# Designing a nanobody against archaeal translation initiation factor 1A

Let us begin with an aspartate. It sat in a short loop between two strands of our target, archaeal translation initiation factor 1A, with nanobody side chains gathered around it. Every structure and binding effect we will discuss was computed, and none was measured.

Here is the target: MQRRSHKKKKTPEAPITRVRLPHEDEGEMFGIVAQLHGSNQIRIACADGQERMCRIPGKMRKRVWMRQNDLVIVKLWDFQPSKADVVWRFLGNQVEWLRRNGHLEGLSI

And here is the starting nanobody: QVQLVETGGGLVQPGGSLRLSCTASGFTSRYGVMNWVRQAPGKGLEWLSGISVRYGTTSYADSVKGRFTISRDNAKNTLYLQMNSLQPDDTAVYFCARSEPMFAGRDTGGMEYWGQGTQVTVSS

Predicted complex (target, then binder):
């Protein structure tokens, strides 16, 4: 019985022309998932050097699986900036785009 | 070349106030965190406060929260520490230090650049 080498079918990545960026004027910044805590809380190392227990909004919790070391955008709470909500999770090709375009320069990732 | 220079130390009476300054130069990264750290006689390093260069968000150790205020003048690239209600236990050498944002602000081992320090003495 001869097994043909398993040629990888073309899995085209769509060309990336735009990637969501943090709206810093609205209290958004990059973050890295450090630790998962239950179903709706994540400890995130934020781009301002602070680690925060962040909430995952219900809509996002149902549709997005978070993993340690994922790059995210968090939005700080208006009157309690020690806390934040996760508002976006980047995929690997989006992270590569951000890096190539200088958006992650100065972050140790 | 990277340089941090602290000024503003001195002798102050208990209950008094003092403002430290740190002039930073030679940094190219925009995501850095500027920190104040102190070392009391015969003790280890104690992180006090940090401020994000890019975001301006601040953090404080519980031991100084409410008494100390960190701030930064972007135009002068100068970091400040306003210290109020000083007590003899605040006597220490105070350092300005810079860390990368993905380190905890309380881990002084993650601070890549340090100034020479300035002495603060709180005594009658």
């Amino acid at each position: 019985m001869q097994r043909r080498s398993h040629k990888k079918k073309k899995t085209p990545e769509a060309p990336i022309t735009r990637v969501r960026l943090p709206h810093e004027d609205e209290g958004e910044m990059f973050g890295i998932v450090a630790q998962l805590h239950g179903s709706n809380q994540i400890r995130i190392a934020c781009a301002d050097g602070q680690e925060r227990m962040c909430r995952i909004p219900g809509k996002m919790r149902k549709r997005v699986w978070m993993r340690q070391n994922d790059l995210v955008i968090v939005k700080l709470w208006d009157f309690q900036p020690s806390k934040a909500d996760v508002v976006w999770r980047f995929l690997g090709n989006q992270v590569e785009w951000l890096r190539r375009n200088g958006h992650l320069e100065g972050l140790s990732i | 070349q990277v340089q941090l220079v602290e000024t503003g130390g001195g002798l102050v009476q208990p209950g008094g106030s003092l403002r430290l300054s740190c002039t930073a130069s030679g940094f190219t990264s925009r995501y850095g965190v500027m920190n104040w750290v102190r070392q009391a006689p015969g003790k280890g390093l104690e992180w006090l406060s940090g401020i994000s260069v890019r975001y301006g968000t601040t953090s404080y150790a519980d031991s100084v929260k409410g008494r100390f205020t960190i701030s930064r003048d972007n135009a002068k690239n100068t970091l400040y520490l306003q210290m109020n209600s000083l007590q003899p236990d605040d006597t220490a050498v105070y350092f300005c230090a810079r860390s990368e944002p993905m380190f905890a602000g309380r881990d002084t081992g993650g601070m890549e650049y340090w100034g020479q320090g300035t002495q603060v003495t709180v005594s009658s």

Numbering runs sequentially along each chain rather than by an antibody scheme, which makes our aspartate D48. In the binder's CDR2 loop, S52, Y55 and T57 surrounded it, while R54 formed a salt bridge with target E24. In CDR1, Y31 lay against target A47, G106 and L107. From CDR3, P101 met target A47 and L107, and M102 met target I32 and I109.

Each variant was made from, and compared with, the best design so far. Try guessing as we go.

## 1. Y55D + E100D

In CDR2, Y55 hydrogen-bonded to target E24 and rested against E24, M29, A47 and D48. In CDR3, E100 only grazed target G106 and S108. Turning both into aspartate was strongly disfavored by the calculation, and no reliable pose emerged. Trading a ring for a negative charge beside two acidic residues probably hurt, though the edits were not separated.

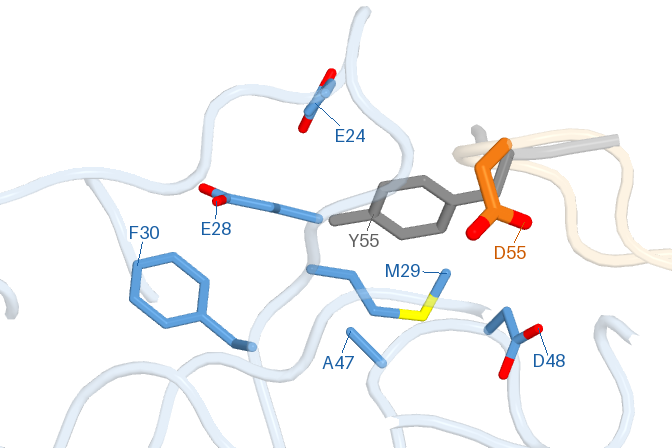
Y55D overlaid on the earlier pose, with the old side chain gray, the new one orange, and target residues including E24, M29 and D48 blue. Throughout, dashed lines are the polar contacts of just the one model drawn; the description keeps to bonds found in a majority of the models.

## 2. P101R + F103E

Next came two charges in CDR3, where P101 touched target A47 and L107 and F103 had no lasting partner. The pair was predicted to weaken binding greatly, leaving the nanobody's placement uncertain. Arginine may have been a poor match for that nonpolar patch, but the glutamate could also have contributed.

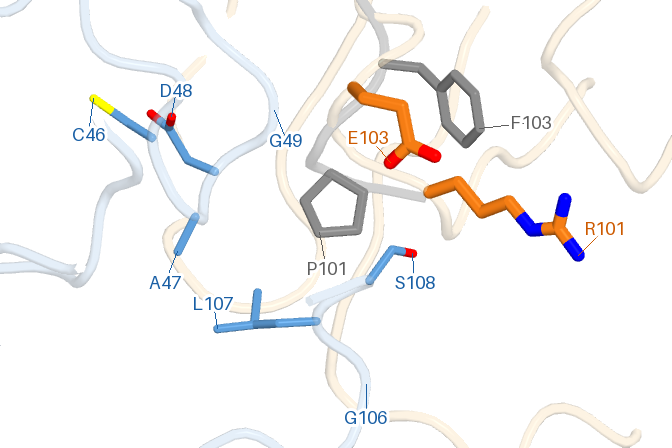
P101R + F103E overlaid on the earlier pose, with target A47, D48 and L107.

## 3. E100S + P101Q

Here glutamine replaced the binder's proline beside target A47 and L107, and serine replaced the glutamate that brushed target G106 and S108. The calculation favored this variant, and both edits were carried forward. Each new residue merely grazed target G106. Elsewhere, binder F103 gained contact with target G31, while binder Y31 left target G106. Perhaps CDR3 settled differently, but we cannot credit either edit alone.

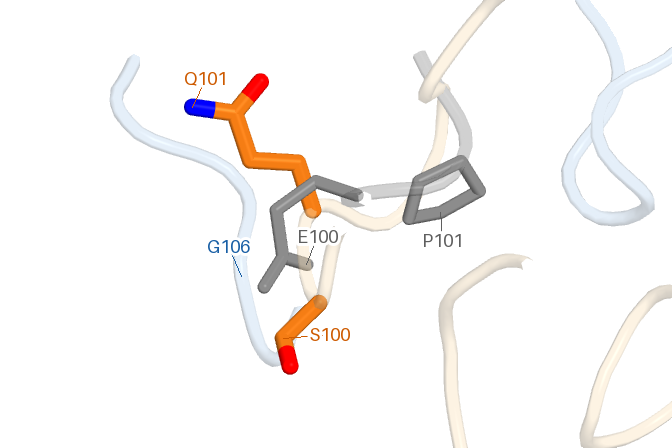
E100S + P101Q beside target G106, with the old binder overlaid on the new pose.

## 4. F103W

By now, F103 in CDR3 lay against target G31, I32, A45, C46 and L107, a largely nonpolar surface. Enlarging it to tryptophan was predicted to weaken binding sharply. The new ring found no steady contact, although binder S29 and Y31 picked up target E105 and G106, respectively. Tryptophan's shape may not have suited the space.

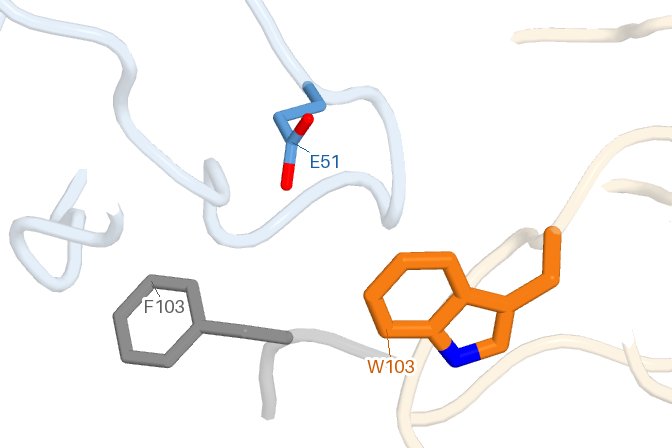
F103W with target E51, the old binder overlaid on the new pose.

## 5. Y31R + Y55N

Now consider two binder tyrosines. Y31 in CDR1 touched target A47, and Y55 in CDR2 covered target E24, M29, A47 and D48, hydrogen-bonding to E24. Replacing both was heavily disfavored by the calculation, which gave no dependable pose. A plausible reason is that the polar replacements could not supply the broad, flat packing surface of aromatic rings.

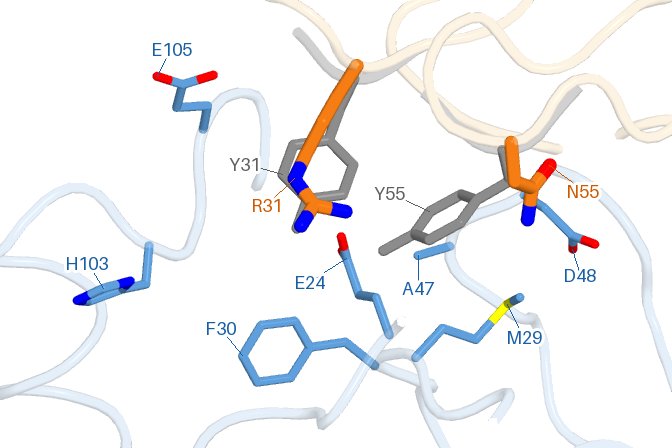
Y31R + Y55N overlaid on the earlier pose, with target E24, M29, F30, A47 and D48.

## 6. S52T + R54G

Within CDR2, S52 sat against target D48, and R54 paired with target E24. Adding a methyl group to the first and removing the side chain of the second was predicted to weaken binding severely. No convincing pose remained. Crowding near the aspartate, loss of the salt bridge or a more flexible loop might each explain that.

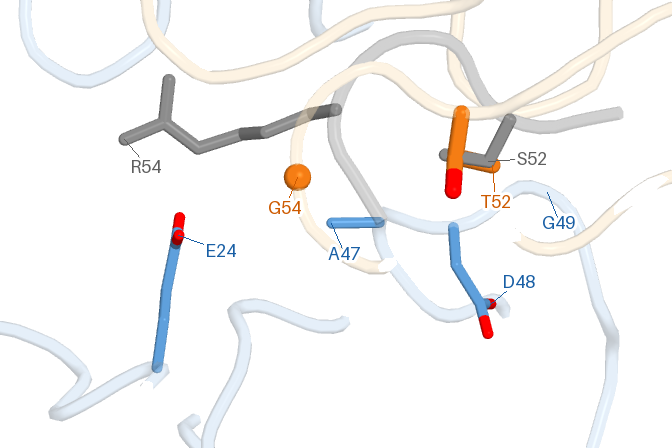
S52T + R54G with target E24, A47, D48 and G49.

## 7. S29K + F103L

S29 in CDR1 skimmed target E105, while F103 in CDR3 occupied the patch around target I32 and L107. Lysine and leucine in their places were strongly disfavored by the calculation. Neither held a contact. Binder T57 also slipped off target Q50, which instead bonded to the backbone of binder T58. Being hydrophobic was apparently not enough to hold that patch, though the lysine complicates this reading.

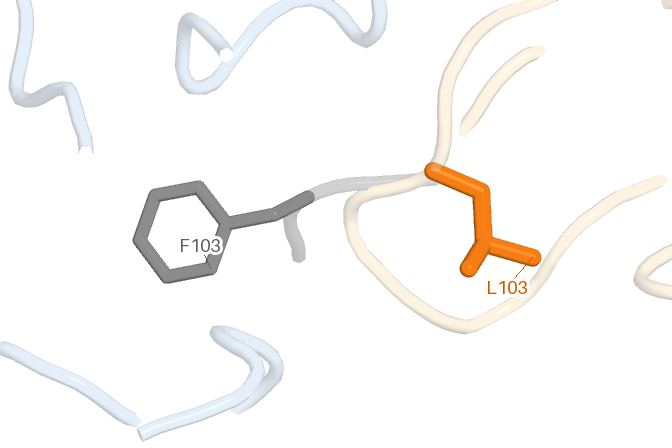
F103L with the old binder overlaid on the new pose and no target residue near enough to draw.

## 8. T57N + A104Y

T57 in CDR2 hydrogen-bonded to target D48 and leaned on both D48 and Q50. A104 in CDR3 had no regular partner. This pair of edits was predicted to weaken binding by a wide margin, and the complex could not be placed with confidence. Asparagine may have missed threonine's bonding geometry, or the bulky tyrosine may have disturbed CDR3.

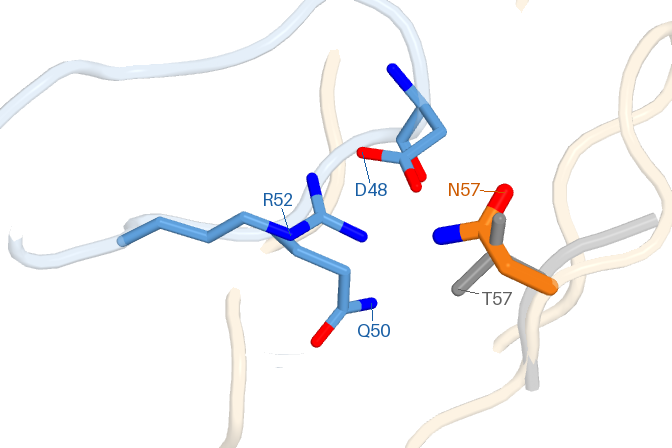
T57N overlaid on the earlier pose, with target D48, Q50 and R52.

## 9. F103S

What about a small, polar side chain where binder F103 met target G31, I32, A45, C46 and L107? Serine was predicted to strengthen binding, and it joined the best design so far.

It made no steady contact itself, and binder M102 left target A47. The gains came in CDR1: R30 hydrogen-bonded to target H103 and, backbone to backbone, to target E105, while Y31 reached target L104. Tryptophan and leucine had also left the patch, so vacating it cannot be the whole explanation. Perhaps a small polar residue was easier to accommodate away from the target.

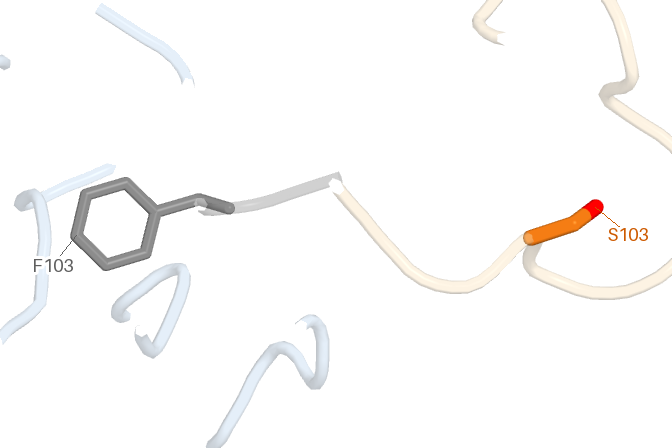
F103S with the old binder overlaid on the new pose and no target residue within drawing range.

## 10. M102S

Next door in CDR3, M102 now lay along target G49 and Q50, sharing a backbone hydrogen bond with G49. Serine here was heavily disfavored by the calculation. It only brushed target S108, and the new CDR1 contacts disappeared, although others formed with target E105 and Q50. Methionine's long nonpolar side chain probably helped position the whole binder.

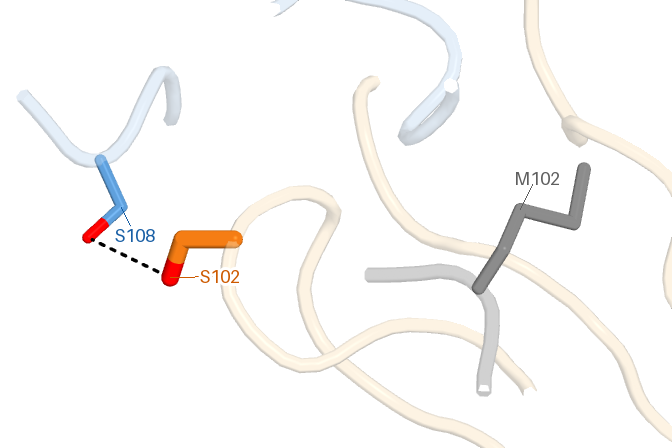
M102S with target S108, the old binder overlaid on the new pose.

## 11. R30K

R30 in CDR1 held those hydrogen bonds to target H103 and E105. Lysine, which carries the same charge, was predicted to weaken binding greatly. It kept no steady contact, and neighboring Y31 lost its hold on target L104 and E105. This suggests that arginine's flat, branched tip, with its several hydrogen-bond donors, offered something beyond charge.

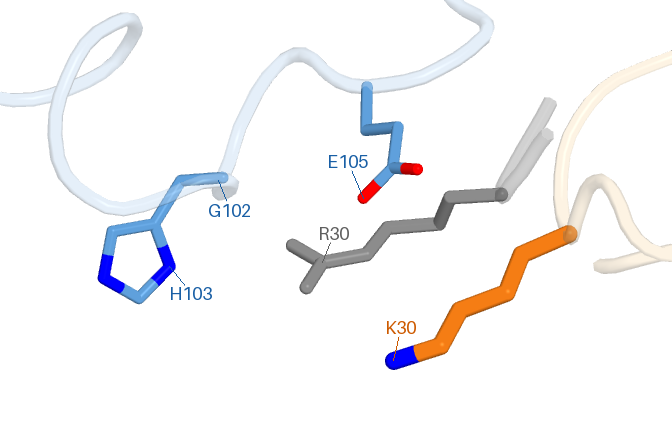
R30K with target G102, H103 and E105.

## 12. R30N + Y31F

This variant changed the same arginine, bonded to target H103 and E105, along with its neighbor. Binder Y31 touched target F30, A47, L104, G106 and L107 and shared a backbone bond with E105. The calculation strongly disfavored the pair. The pose shifted, leaving binder N30 without a partner and F31 against target E105 and G106. Hydrogen bonds to target E24 and G49 also went. CDR1 seemed to influence how the other loops sat, though we cannot apportion blame.

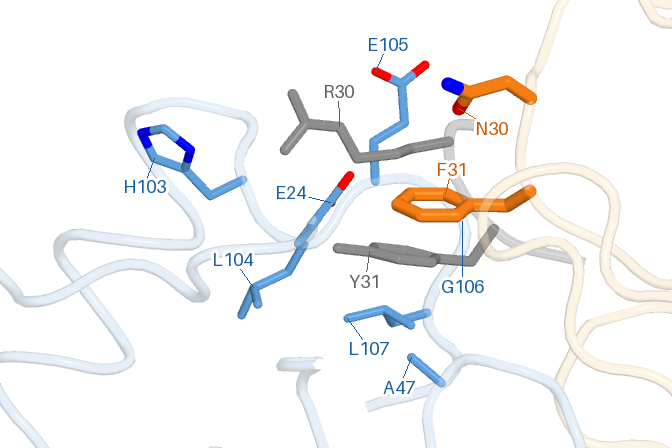
R30N + Y31F with target E24, A47 and the stretch from H103 to L107.

## 13. R54L

Back in CDR2, leucine replaced the arginine that formed a salt bridge with target E24. This was predicted to weaken binding sharply. Leucine scarcely reached the glutamate. Binder R30 took over the salt bridge but gave up its bonds to target H103 and E105. One arginine, it appeared, could not serve both places.

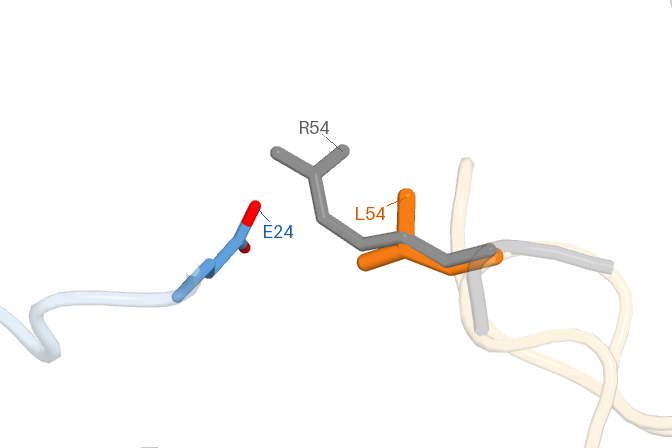
R54L beside target E24.

## 14. Y31F + T57N

Binder Y31, nestled among target F30, A47 and the loop around G106, lost its hydroxyl. Binder T57, which bonded to target D48 and touched Q50, became asparagine. The combination was heavily disfavored by the calculation and yielded no trustworthy pose. Either hydroxyl might have mattered, but neither edit was ever tried alone.

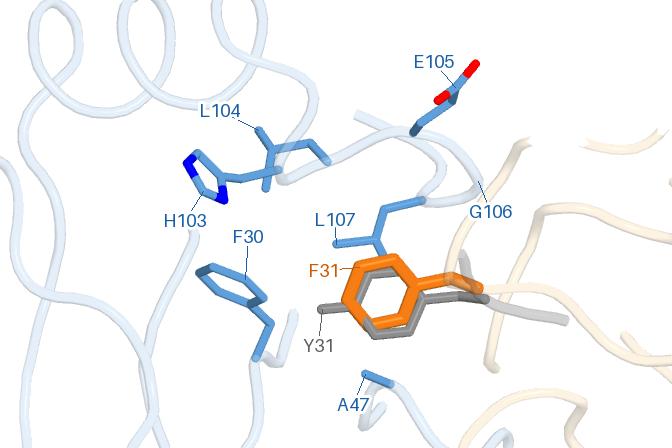
Y31F with target F30, A47 and the stretch from H103 to L107.

## 15. S52N

S52 in CDR2 rested against target D48, and asparagine offered a longer polar side chain. The edit was predicted to weaken binding severely. Yet N52 kept that contact and added a hydrogen bond to the backbone of target A47, while binder T57 and Q101 gained bonds too. The cost may have lain in CDR1, where R30 lost its backbone bond to target E105 and Y31 left target A47 and L104. New hydrogen bonds have to be weighed against what they displace.

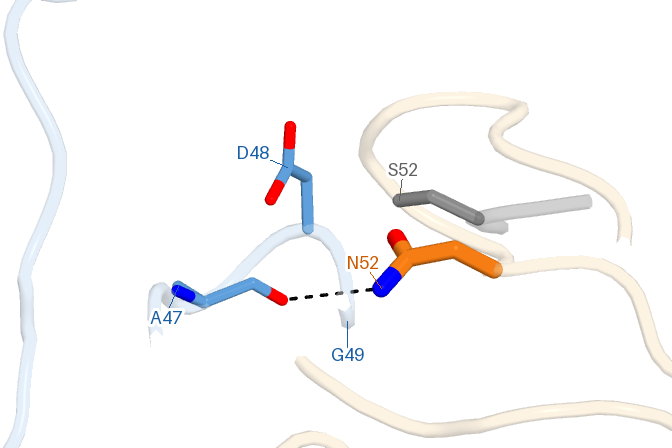
S52N with target A47, D48 and G49.

## 16. R30K + R54G

Two binder arginines changed here: R30, bonded to target H103 and E105, and R54, paired with target E24. The calculation strongly disfavored the result. Glycine made no lasting contact, and the lysine took up target E24, while binder Y31 lost target L104 and E105 and binder M102 lost its packing against target G49. As with R54L, an unpaired glutamate may have drawn CDR1 out of place.

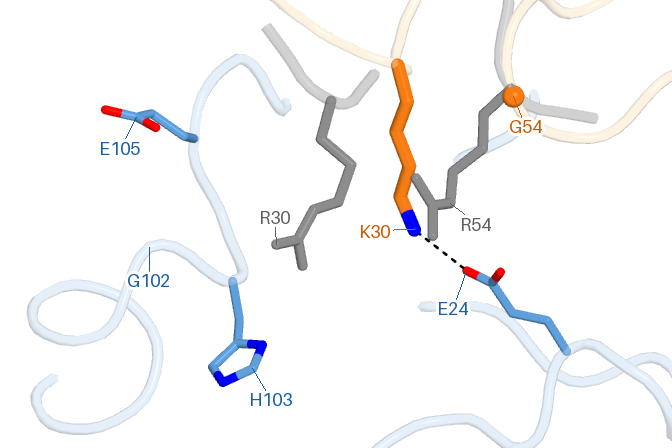
R30K + R54G with target E24, G102, H103 and E105.

## 17. Y55F + Q101P

Y55 in CDR2 hydrogen-bonded to target E24 and covered E24, M29, A47 and D48. Q101 in CDR3 lightly touched target A45, G49 and S108. Removing the hydroxyl and restoring the proline was predicted to strengthen binding, and both edits were kept.

Binder F55 retained the ring's packing without the hydrogen bond, and P101 again met target A47 and L107. Binder S100 bonded to the backbone of target L107, and binder M102 moved from target G49 to G31. The hydroxyl thus looked dispensable, and proline may have stiffened CDR3 in a useful shape, though their separate effects are unknown.

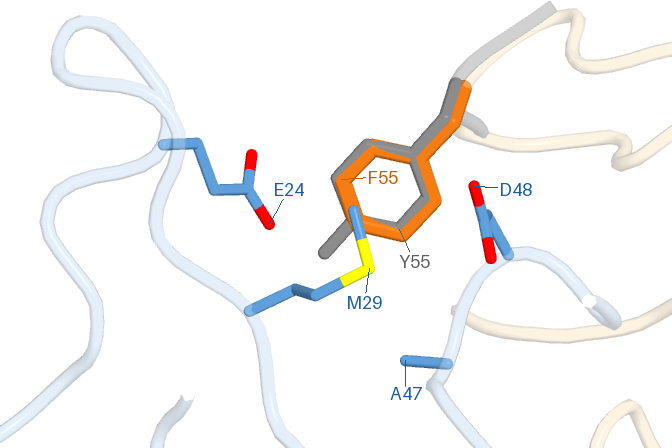
Y55F with target E24, M29, A47 and D48.

## What this target wants from a binder

That variant was the best overall, and the calculation favored it far above the start, from which it differed by Y55F + E100S + F103S.

Here is its sequence: QVQLVETGGGLVQPGGSLRLSCTASGFTSRYGVMNWVRQAPGKGLEWLSGISVRFGTTSYADSVKGRFTISRDNAKNTLYLQMNSLQPDDTAVYFCARSSPMSAGRDTGGMEYWGQGTQVTVSS

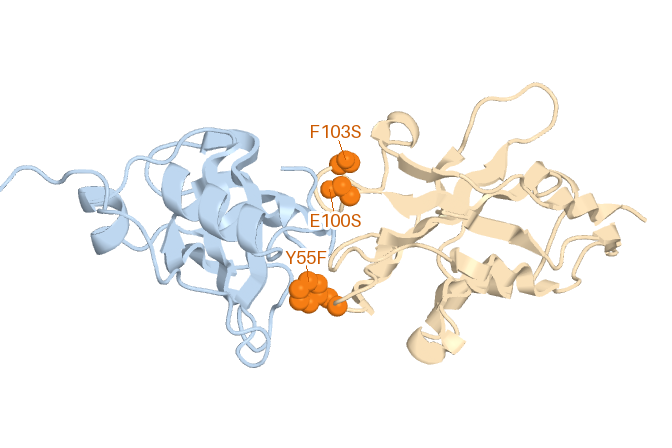
The whole final complex, with the target pale blue, the binder pale orange and side chains that differ from the start as orange spheres.

So what should you take home from this confidently modelled interface? In CDR2, the predictions favored a small serine at 52 and a hydrogen-bonding threonine at 57 around target D48. They also favored arginine at 54 for target E24, and an aromatic ring at 55 across target M29 and A47.

In CDR1, they favored arginine at 30 and tyrosine at 31, both bonded through their backbones to target E105, with the ring against target F30, A47 and L107. Remember that our evidence for binder positions 31, 55 and 57, as for 100 and 101, came only from paired edits.

In CDR3, the preferred combination was serine at 100, proline at 101 against target A47 and L107, methionine at 102 on the nonpolar patch around target I32, and a small serine at 103.

The predictions argued against shrinking binder M102, putting tryptophan or leucine at 103, enlarging S52, exchanging the rings at 31 and 55 for polar side chains, or replacing R30 or R54, even with the charge preserved at 30. Above all, they favored side chains that let all three loops sit on the target together.